# Shaping a nanobody interface on a bacterial metal chaperone

A phenylalanine on a β-strand stood out at the chosen site on this target, a putative bacterial metal chaperone. It belonged to a hydrophobic patch that extended onto a neighboring helix and was bordered by polar and charged side chains. The binder was a 125-residue nanobody, numbered here sequentially along its chain, as is the target.

Target: MINNIEGFTSVSYETFEPFSLRKFQYFLDNQISQNVFRAKGILWFMESERKHIFHLSGKRFSLDDEEWTKEKSNKIVLIGKNLDHQTIKNQLSSCRFNSD

Starting nanobody: QVQLVESGGGSVQAGGSLRLSCAASGKTSLLLGMGWFRQAPGKEREGVAALNLGDGSTYYADSVKGRFTVSLDNAKNTVYLQMNSLKPEDTALYYCAALILSFGRYNDPELYKYWGQGTQVTVSA

Predicted complex (target, then binder):
């Protein structure tokens, strides 16, 4: 894939476990790399019955919700420059509600 | 899923005080933050004050610092805005708002998913 001529890369994470809303907020506030320019996600929070559609662009985001029509999961893609893929995946894995 | 109901608006003379209340009901465990916005006629909606429900941090617009205080009554799921030393330029429709997530910007109305109907505050000279 030659889509990184400008040095941009993407990191994908998927889990069939719910996130904790509080842990995901901690990730956004304290851990997410400042080099992330965009993110998209279909998010499942233990605290919510609904599917959440997450978009991040720069320092702006949107969060819509709708009903689940398929099996619940968390899928998120982060796009940025010089991203540490393993660190980001570990940080997202730590957002799972049952991670200790 | 979350309903917000404001109260406490009204008319006062410059220098006076008002306390706004915002009662949250429904699935309030989803909420990470609550805040107050205001909109004067012909102006864009602006953030006034906000409170992080997790760690208690507060945020204020420069124009209200030292005069307004935001606080939370956890037992009632109610956020207050104590407004002191009111000025005519504080005249606006005040909205309570709540968010599920924050990206470090509690004064951005696009981050807030739930909104109240607004309560009018009028400050006469």

All structures were computed, and every effect on binding was predicted from them rather than measured.

In the starting model, the binder's CDR3 covered the patch. Its Leu101, Phe103 and Leu111 converged on that phenylalanine, target Phe61, while Ile100 lay against target Leu21 and Leu63. CDR1 reached target Gln25 and the loop from Glu47 to Glu49. Each variant was compared with the template, the best design up to that point. All substitutions were in the binder.

## CDR3 and the Lys59 loop

Affinity for the target after p.Leu30Arg and p.Arg105Tyr was predicted to fall. Leu30 in CDR1 had rested on target Glu47 and Ser48, and Arg105 in CDR3 had hydrogen-bonded to the backbone of target Lys59. The variant could not be placed reliably, so neither substitution could be singled out.

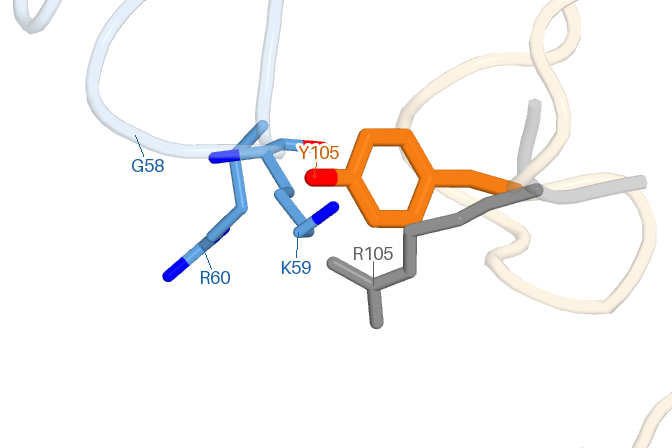
p.Arg105Tyr laid onto the template's pose near target Gly58, Lys59 and Arg60, with the old side chain gray, the new one orange and target residues blue. Each close-up shows one of several predicted models, with close polar atoms joined by dashes; the text counts only contacts that most of the models share.

In the model, p.Phe103Tyr appeared to leave the nanobody better at binding. The ring stayed against target Leu28, Leu56, Lys59 and Phe61 but left Ile32. Binder Leu101 gained target Phe45, and Arg105 lost its hydrogen bond. Tyrosine may suit the rim of a patch, where its ring can pack while its hydroxyl stays solvated. This variant became the template.

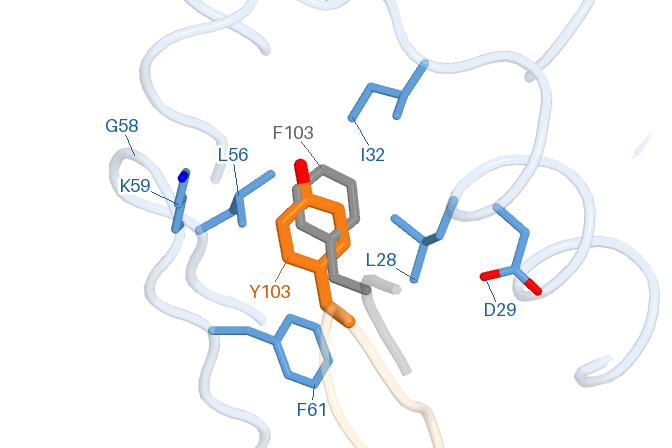
p.Phe103Tyr among target Leu28, Ile32, Leu56, Lys59 and Phe61.

With p.Ser29Pro and p.Tyr103Lys, the computed interaction was severely undermined. Ser29 in CDR1 had only grazed the target, whereas Tyr103 had covered part of the patch. No dependable pose emerged. Lysine brought a charge toward hydrophobic residues and target Lys59, though proline could also have distorted CDR1.

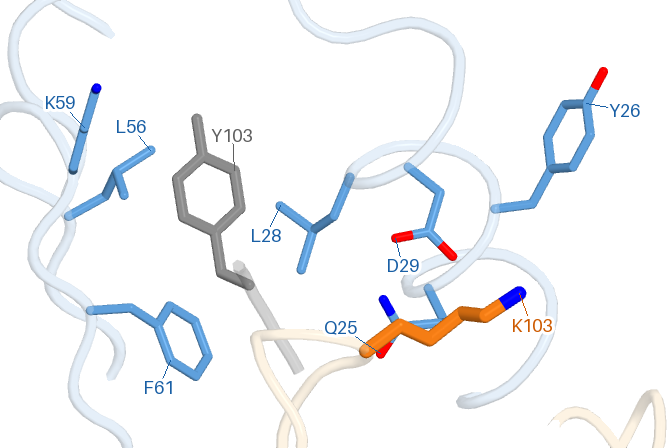
p.Tyr103Lys laid onto the template's pose beside target Leu28, Leu56, Lys59 and Phe61.

## CDR1 and the Leu21 side of the patch

The next variant carried p.Leu30Trp, which appeared to impair modeled binding. Tryptophan met the same target residues as leucine, Glu47 and Ser48, while binder Gln1 and Lys27 lost their packing on target Arg50 and Glu49, respectively. The larger ring found no new partner and may have displaced its neighbors.

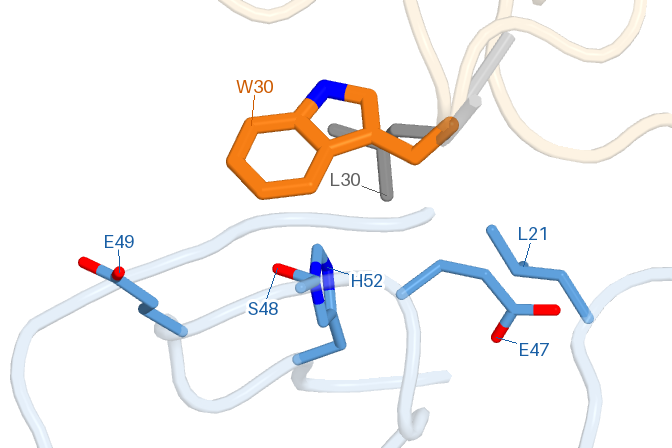
p.Leu30Trp beside target Glu47, Ser48 and Glu49.

As a result of p.Leu31Phe, predicted affinity was lost. Leu31 had formed a hydrogen bond to target Arg22 through its backbone; phenylalanine held no lasting contact, and Gln1 and Lys27 again lost their packing. A side chain can disturb a backbone bond indirectly, here perhaps by reshaping CDR1.

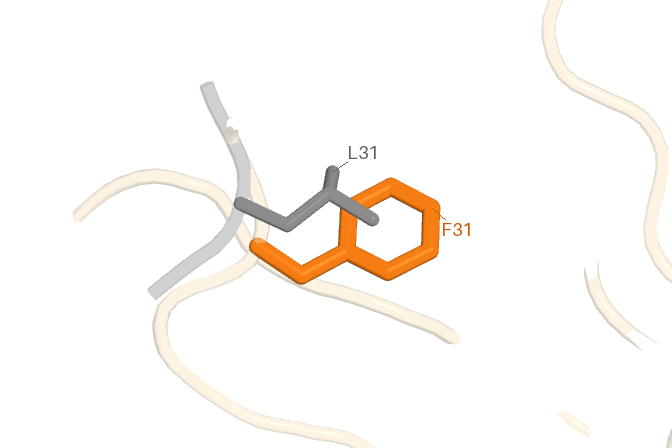
p.Leu31Phe, with no target residue near enough to be drawn.

For the variant carrying p.Ile100Ser, the predicted association was strongly disfavored relative to the template. Isoleucine had lain against target Leu21 and Leu63, and with serine the binding mode became uncertain. A small polar side chain probably left those leucines poorly covered.

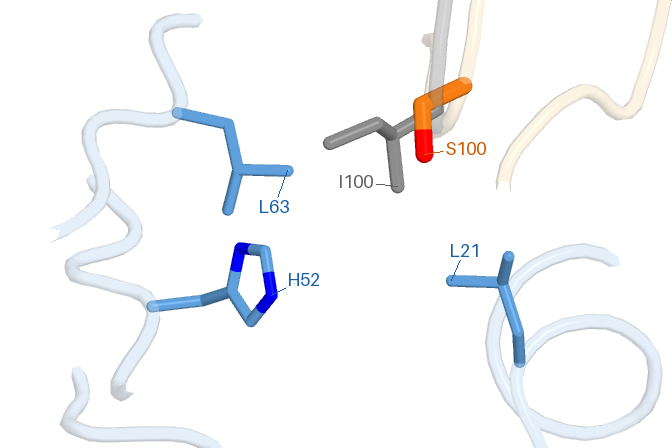
p.Ile100Ser near target Leu21, His52 and Leu63.

Computed affinity after p.Leu31Asp dropped sharply. The template's backbone bond to target Arg22 could not be assessed, because the variant had no reliable pose. Together with the phenylalanine result, this suggested that leucine's shape and nonpolar character helped organize CDR1.

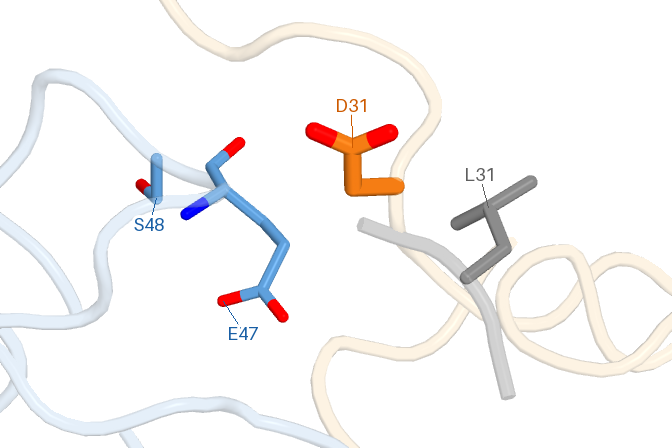
p.Leu31Asp with target Glu47 and Ser48.

## The helix bearing Arg22 and Gln25

The pair p.Ser29Asp and p.Leu32Asn appeared to leave the modeled nanobody much better at binding. Leu32 had simply leaned on target Leu21, Arg22 and Gln25. Asparagine kept the Gln25 contact and added hydrogen bonds to Arg22 and the backbone of Leu21, plausibly because its amide can both donate and accept.

The binder's new Asp29 packed on target Glu47, and Asn52 in CDR2 gained a hydrogen bond to the target's own Asp29. The Gln1 and Lys27 packing disappeared here too, so it was evidently dispensable. Neither substitution was tested alone, and both passed into the template.

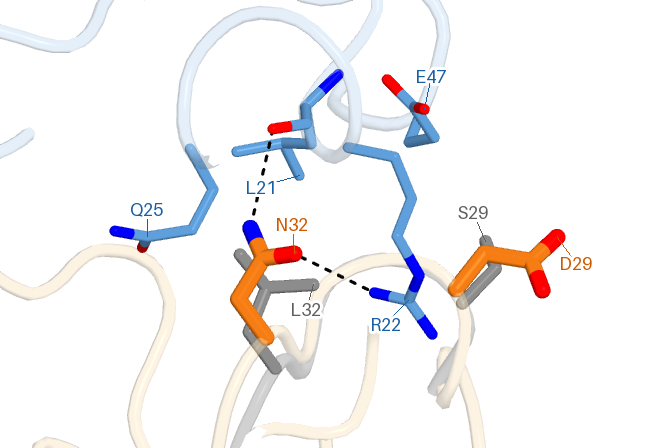
p.Ser29Asp and p.Leu32Asn with target Leu21, Arg22, Gln25 and Glu47.

Due to p.Asn32Glu and p.Tyr103Met, the predicted interaction was greatly weakened. The complex was too uncertain for its contacts to be read. Glutamate cannot donate a hydrogen bond to a backbone carbonyl as asparagine can, and methionine offered no ring to target Leu56 and Phe61. Either loss might have mattered.

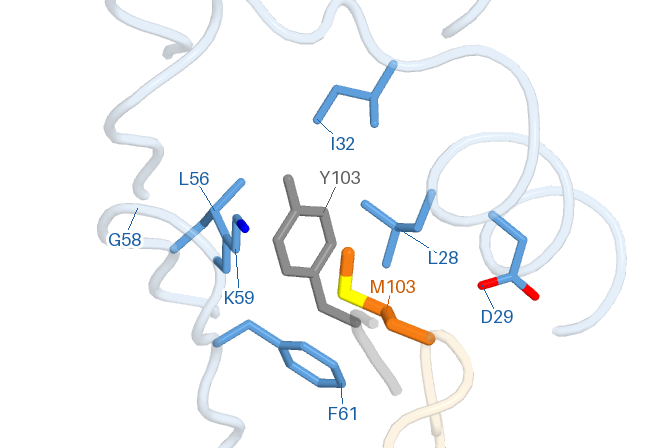
p.Tyr103Met among target Leu28, Ile32, Leu56, Lys59 and Phe61.

Modeled together, p.Asp29Glu and p.Ser102Ala appeared to enhance binding. Glutamate still packed on target Glu47, and alanine in CDR3 retained serine's backbone hydrogen bond to target Gln25, which needed no hydroxyl. Elsewhere, Tyr103 left target Leu28, and binder Tyr106 gained a hydrogen bond to Gln25. That bond may have contributed, but the credit could not be divided between the substitutions. Both were carried forward.

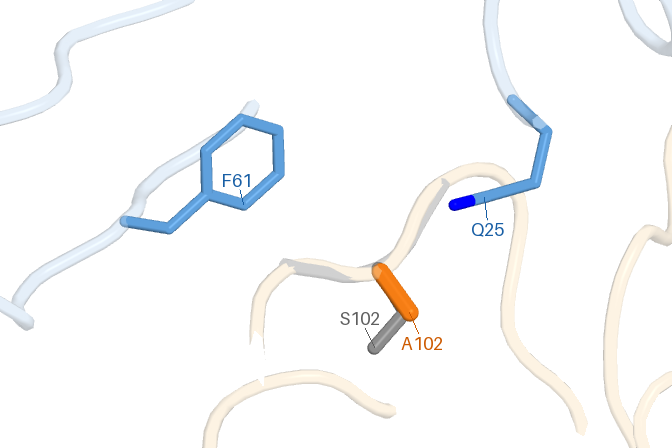
p.Ser102Ala beside target Gln25 and Phe61.

## CDR2 and CDR3 around target Asp29

With p.Asn52Ile and p.Leu111Phe, some predicted affinity was lost. Isoleucine could not reproduce the hydrogen bond from Asn52 to target Asp29 and made no stable contact. Phenylalanine in CDR3 met target Phe61 just as leucine had. The missing polar bond was the more visible explanation, although it was not isolated.

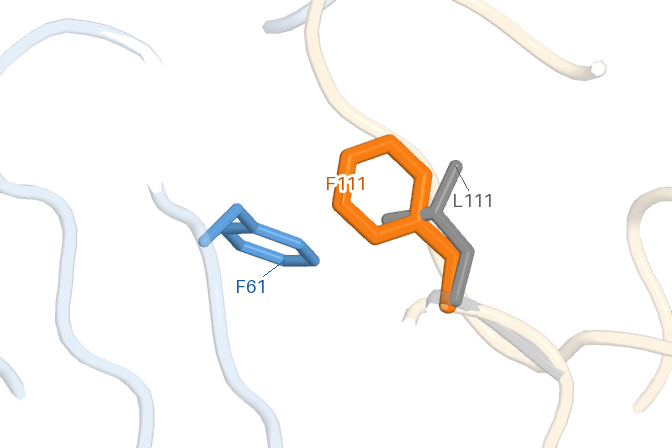
p.Leu111Phe beside target Phe61.

For the variant carrying p.Leu53Phe and p.Leu101Lys, the computed association was far less favorable than the template's. Leu53 in CDR2 had only brushed target Arg22, but Leu101 had sat among target Leu21, Phe24, Gln25, Phe45, Phe61 and Leu63. No trustworthy pose remained. Burying a charge in that largely hydrophobic pocket was the likelier cause.

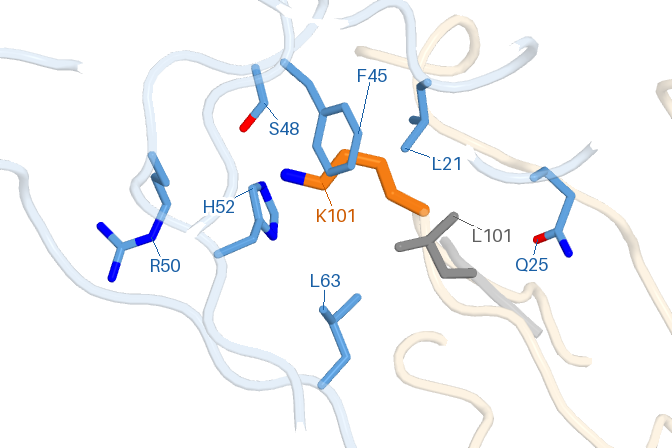
p.Leu101Lys laid onto the template's pose near target Leu21, Gln25, Phe45 and Leu63.

Affinity after p.Tyr106Lys was predicted to be greatly reduced. Tyr106 had hydrogen-bonded to target Gln25 and Asp29 and also packed against the latter. Lysine might have paired with the aspartate, yet it formed no persistent contact. A rigid ring presenting a hydroxyl apparently served better than a flexible cation.

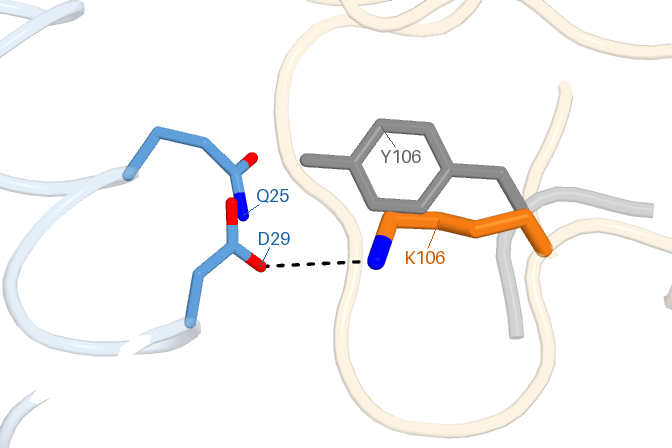
p.Tyr106Lys with target Gln25 and Asp29.

In the model, p.Gly54Ser and p.Tyr106Gly left the nanobody worse at binding. Glycine gave up the tyrosine's contacts, binder Asn32 lost its bond to target Leu21, and binder Asp55 came close to the like-charged target Asp29. However, Ser54 in CDR2, where glycine had hardly reached the target, hydrogen-bonded to that aspartate. Binder Glu29 also gained a backbone bond to target Arg22, and Leu101 reached target Leu28. These gains may explain why the setback was milder than with lysine.

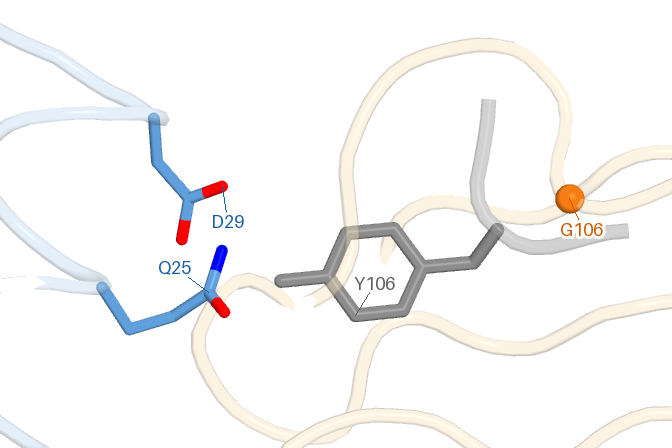
p.Tyr106Gly with target Gln25 and Asp29.

Due to p.Tyr103Glu and p.Tyr106Phe, the modeled interaction was badly undermined. Glu103 touched target Phe61 and bonded to its backbone but abandoned Leu56 and Lys59. Phe106, lacking the hydroxyl, held no steady contact. Binder Asn32, Asn52 and Leu101 lost their links to target Leu21, Asp29 and Phe45, respectively. New contacts from binder Gln1 to target Ser48, Glu49 and Arg50 did not compensate.

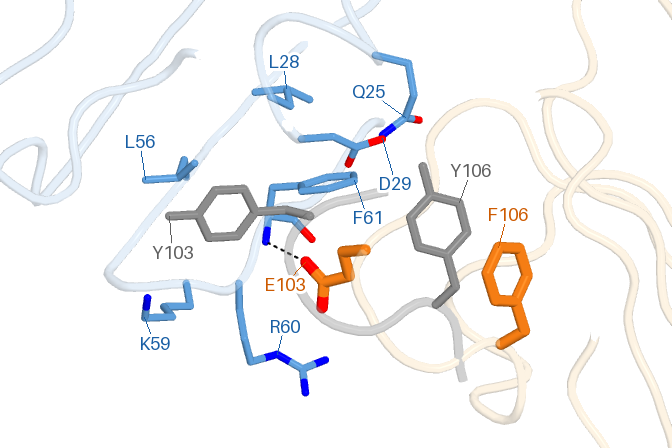
p.Tyr103Glu and p.Tyr106Phe with target Gln25, Asp29, Leu56, Lys59 and Phe61.

## The patch from Leu21 to Phe61

The next variant combined p.Ile100His and p.Tyr103Leu, and its predicted binding was heavily impaired. Its pose was unresolved. Histidine put a polar ring where isoleucine had met target Leu21 and Leu63, while leucine removed the ring beside target Phe61. Either change could have loosened the grip of CDR3.

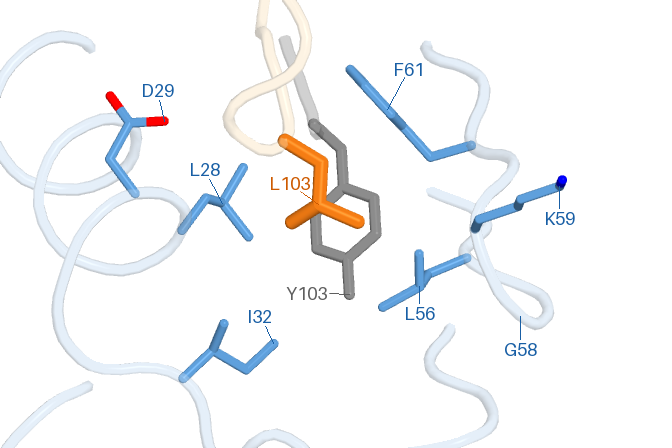
p.Tyr103Leu among target Leu28, Ile32, Leu56, Lys59 and Phe61.

As a result of p.Ile100Val and p.Leu101Val, computed affinity declined. Val100 kept both of isoleucine's partners, but Val101 no longer reached target Leu21 or Gln25, and binder Leu111 slipped off target Phe61. The shorter side chains preserved the hydrophobic chemistry but seemed to underfill the site.

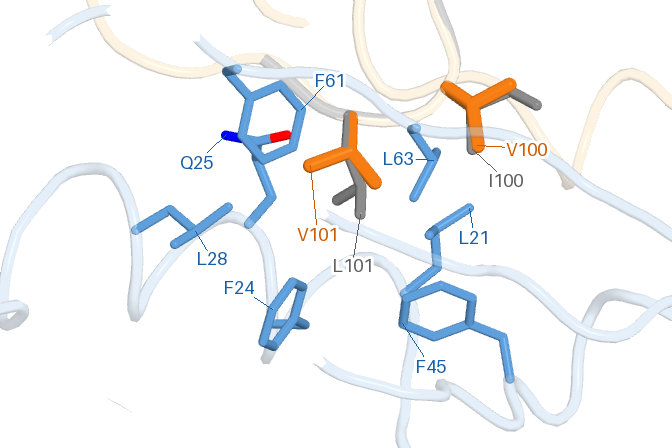
p.Ile100Val and p.Leu101Val against target Leu21, Phe24, Gln25, Phe45, Phe61 and Leu63.

For the variant carrying p.Leu31Ile and p.Asn52Lys, the predicted association was disfavored relative to the template. Ile31 retained the backbone bond to target Arg22, and Lys52 replaced asparagine's hydrogen bond with packing and a salt bridge to target Asp29. These contacts did not account for the decline.

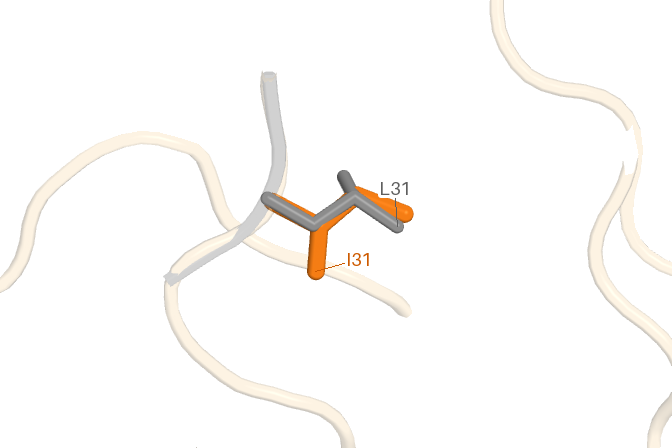
p.Leu31Ile, with no target residue within drawing range.

Affinity after p.Lys27Thr and p.Ile100Tyr was predicted to fall steeply. Lys27 had by then only skimmed target Glu47 and Glu49, so suspicion fell on the bulky tyrosine, which may not have fitted against target Leu21 and Leu63. Without a dependable pose, this remained an inference.

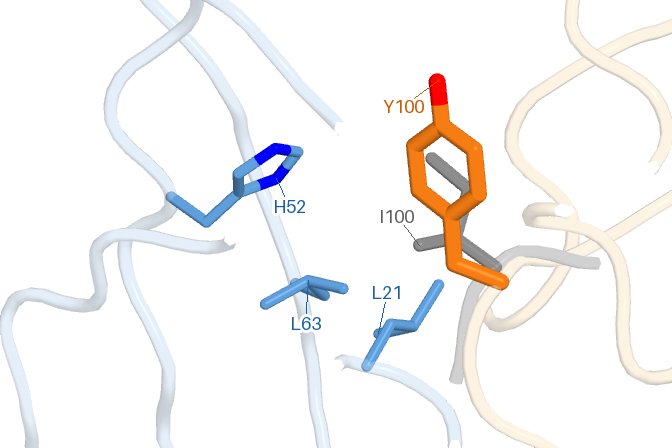
p.Ile100Tyr near target Leu21, His52 and Leu63.

## The whole interface

The best design overall differed from the start by p.Ser29Glu, p.Leu32Asn, p.Ser102Ala and p.Phe103Tyr. Its interface was modeled with confidence, and it was predicted to bind far better than the starting nanobody.

Final nanobody: QVQLVESGGGSVQAGGSLRLSCAASGKTELLNGMGWFRQAPGKEREGVAALNLGDGSTYYADSVKGRFTVSLDNAKNTVYLQMNSLKPEDTALYYCAALILAYGRYNDPELYKYWGQGTQVTVSA

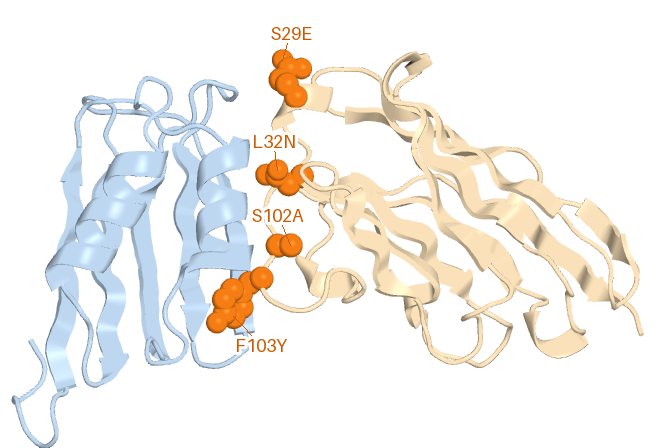
The final complex, with the target pale blue, the binder pale orange and the side chains that differ from the start as orange spheres.

The predictions favored a closely fitted hydrophobic center in CDR3: isoleucine at 100 against target Leu21 and Leu63, leucine at 101 in the pocket lined by Phe24, Phe45 and Phe61, and tyrosine at 103 across Leu56, Lys59 and Phe61. Binder Leu111 also covered Phe61, and Lys113 formed a salt bridge with target Asp65.

Along the target's helix, they favored neutral hydrogen-bonding side chains: Asn32 for Leu21 and Arg22, Asn52 for Asp29, and Tyr106 for Gln25 and Asp29. The binder's backbone at 31 and 102 supplied further bonds, with leucine and alanine as the preferred residues. Binder Glu29 and Leu30 rested against target Glu47.

The changes to avoid, on these predictions, were charged or polar replacements at 100 and 101, shortening both together, loss of the ring at 103, replacement of Tyr106, aromatic bulk at 30 or 31, and an acid at 31. Several of these were tested only in pairs, so the firmest evidence concerned Leu30, Leu31, Ile100, Tyr103 and Tyr106, whose positions were each varied alone.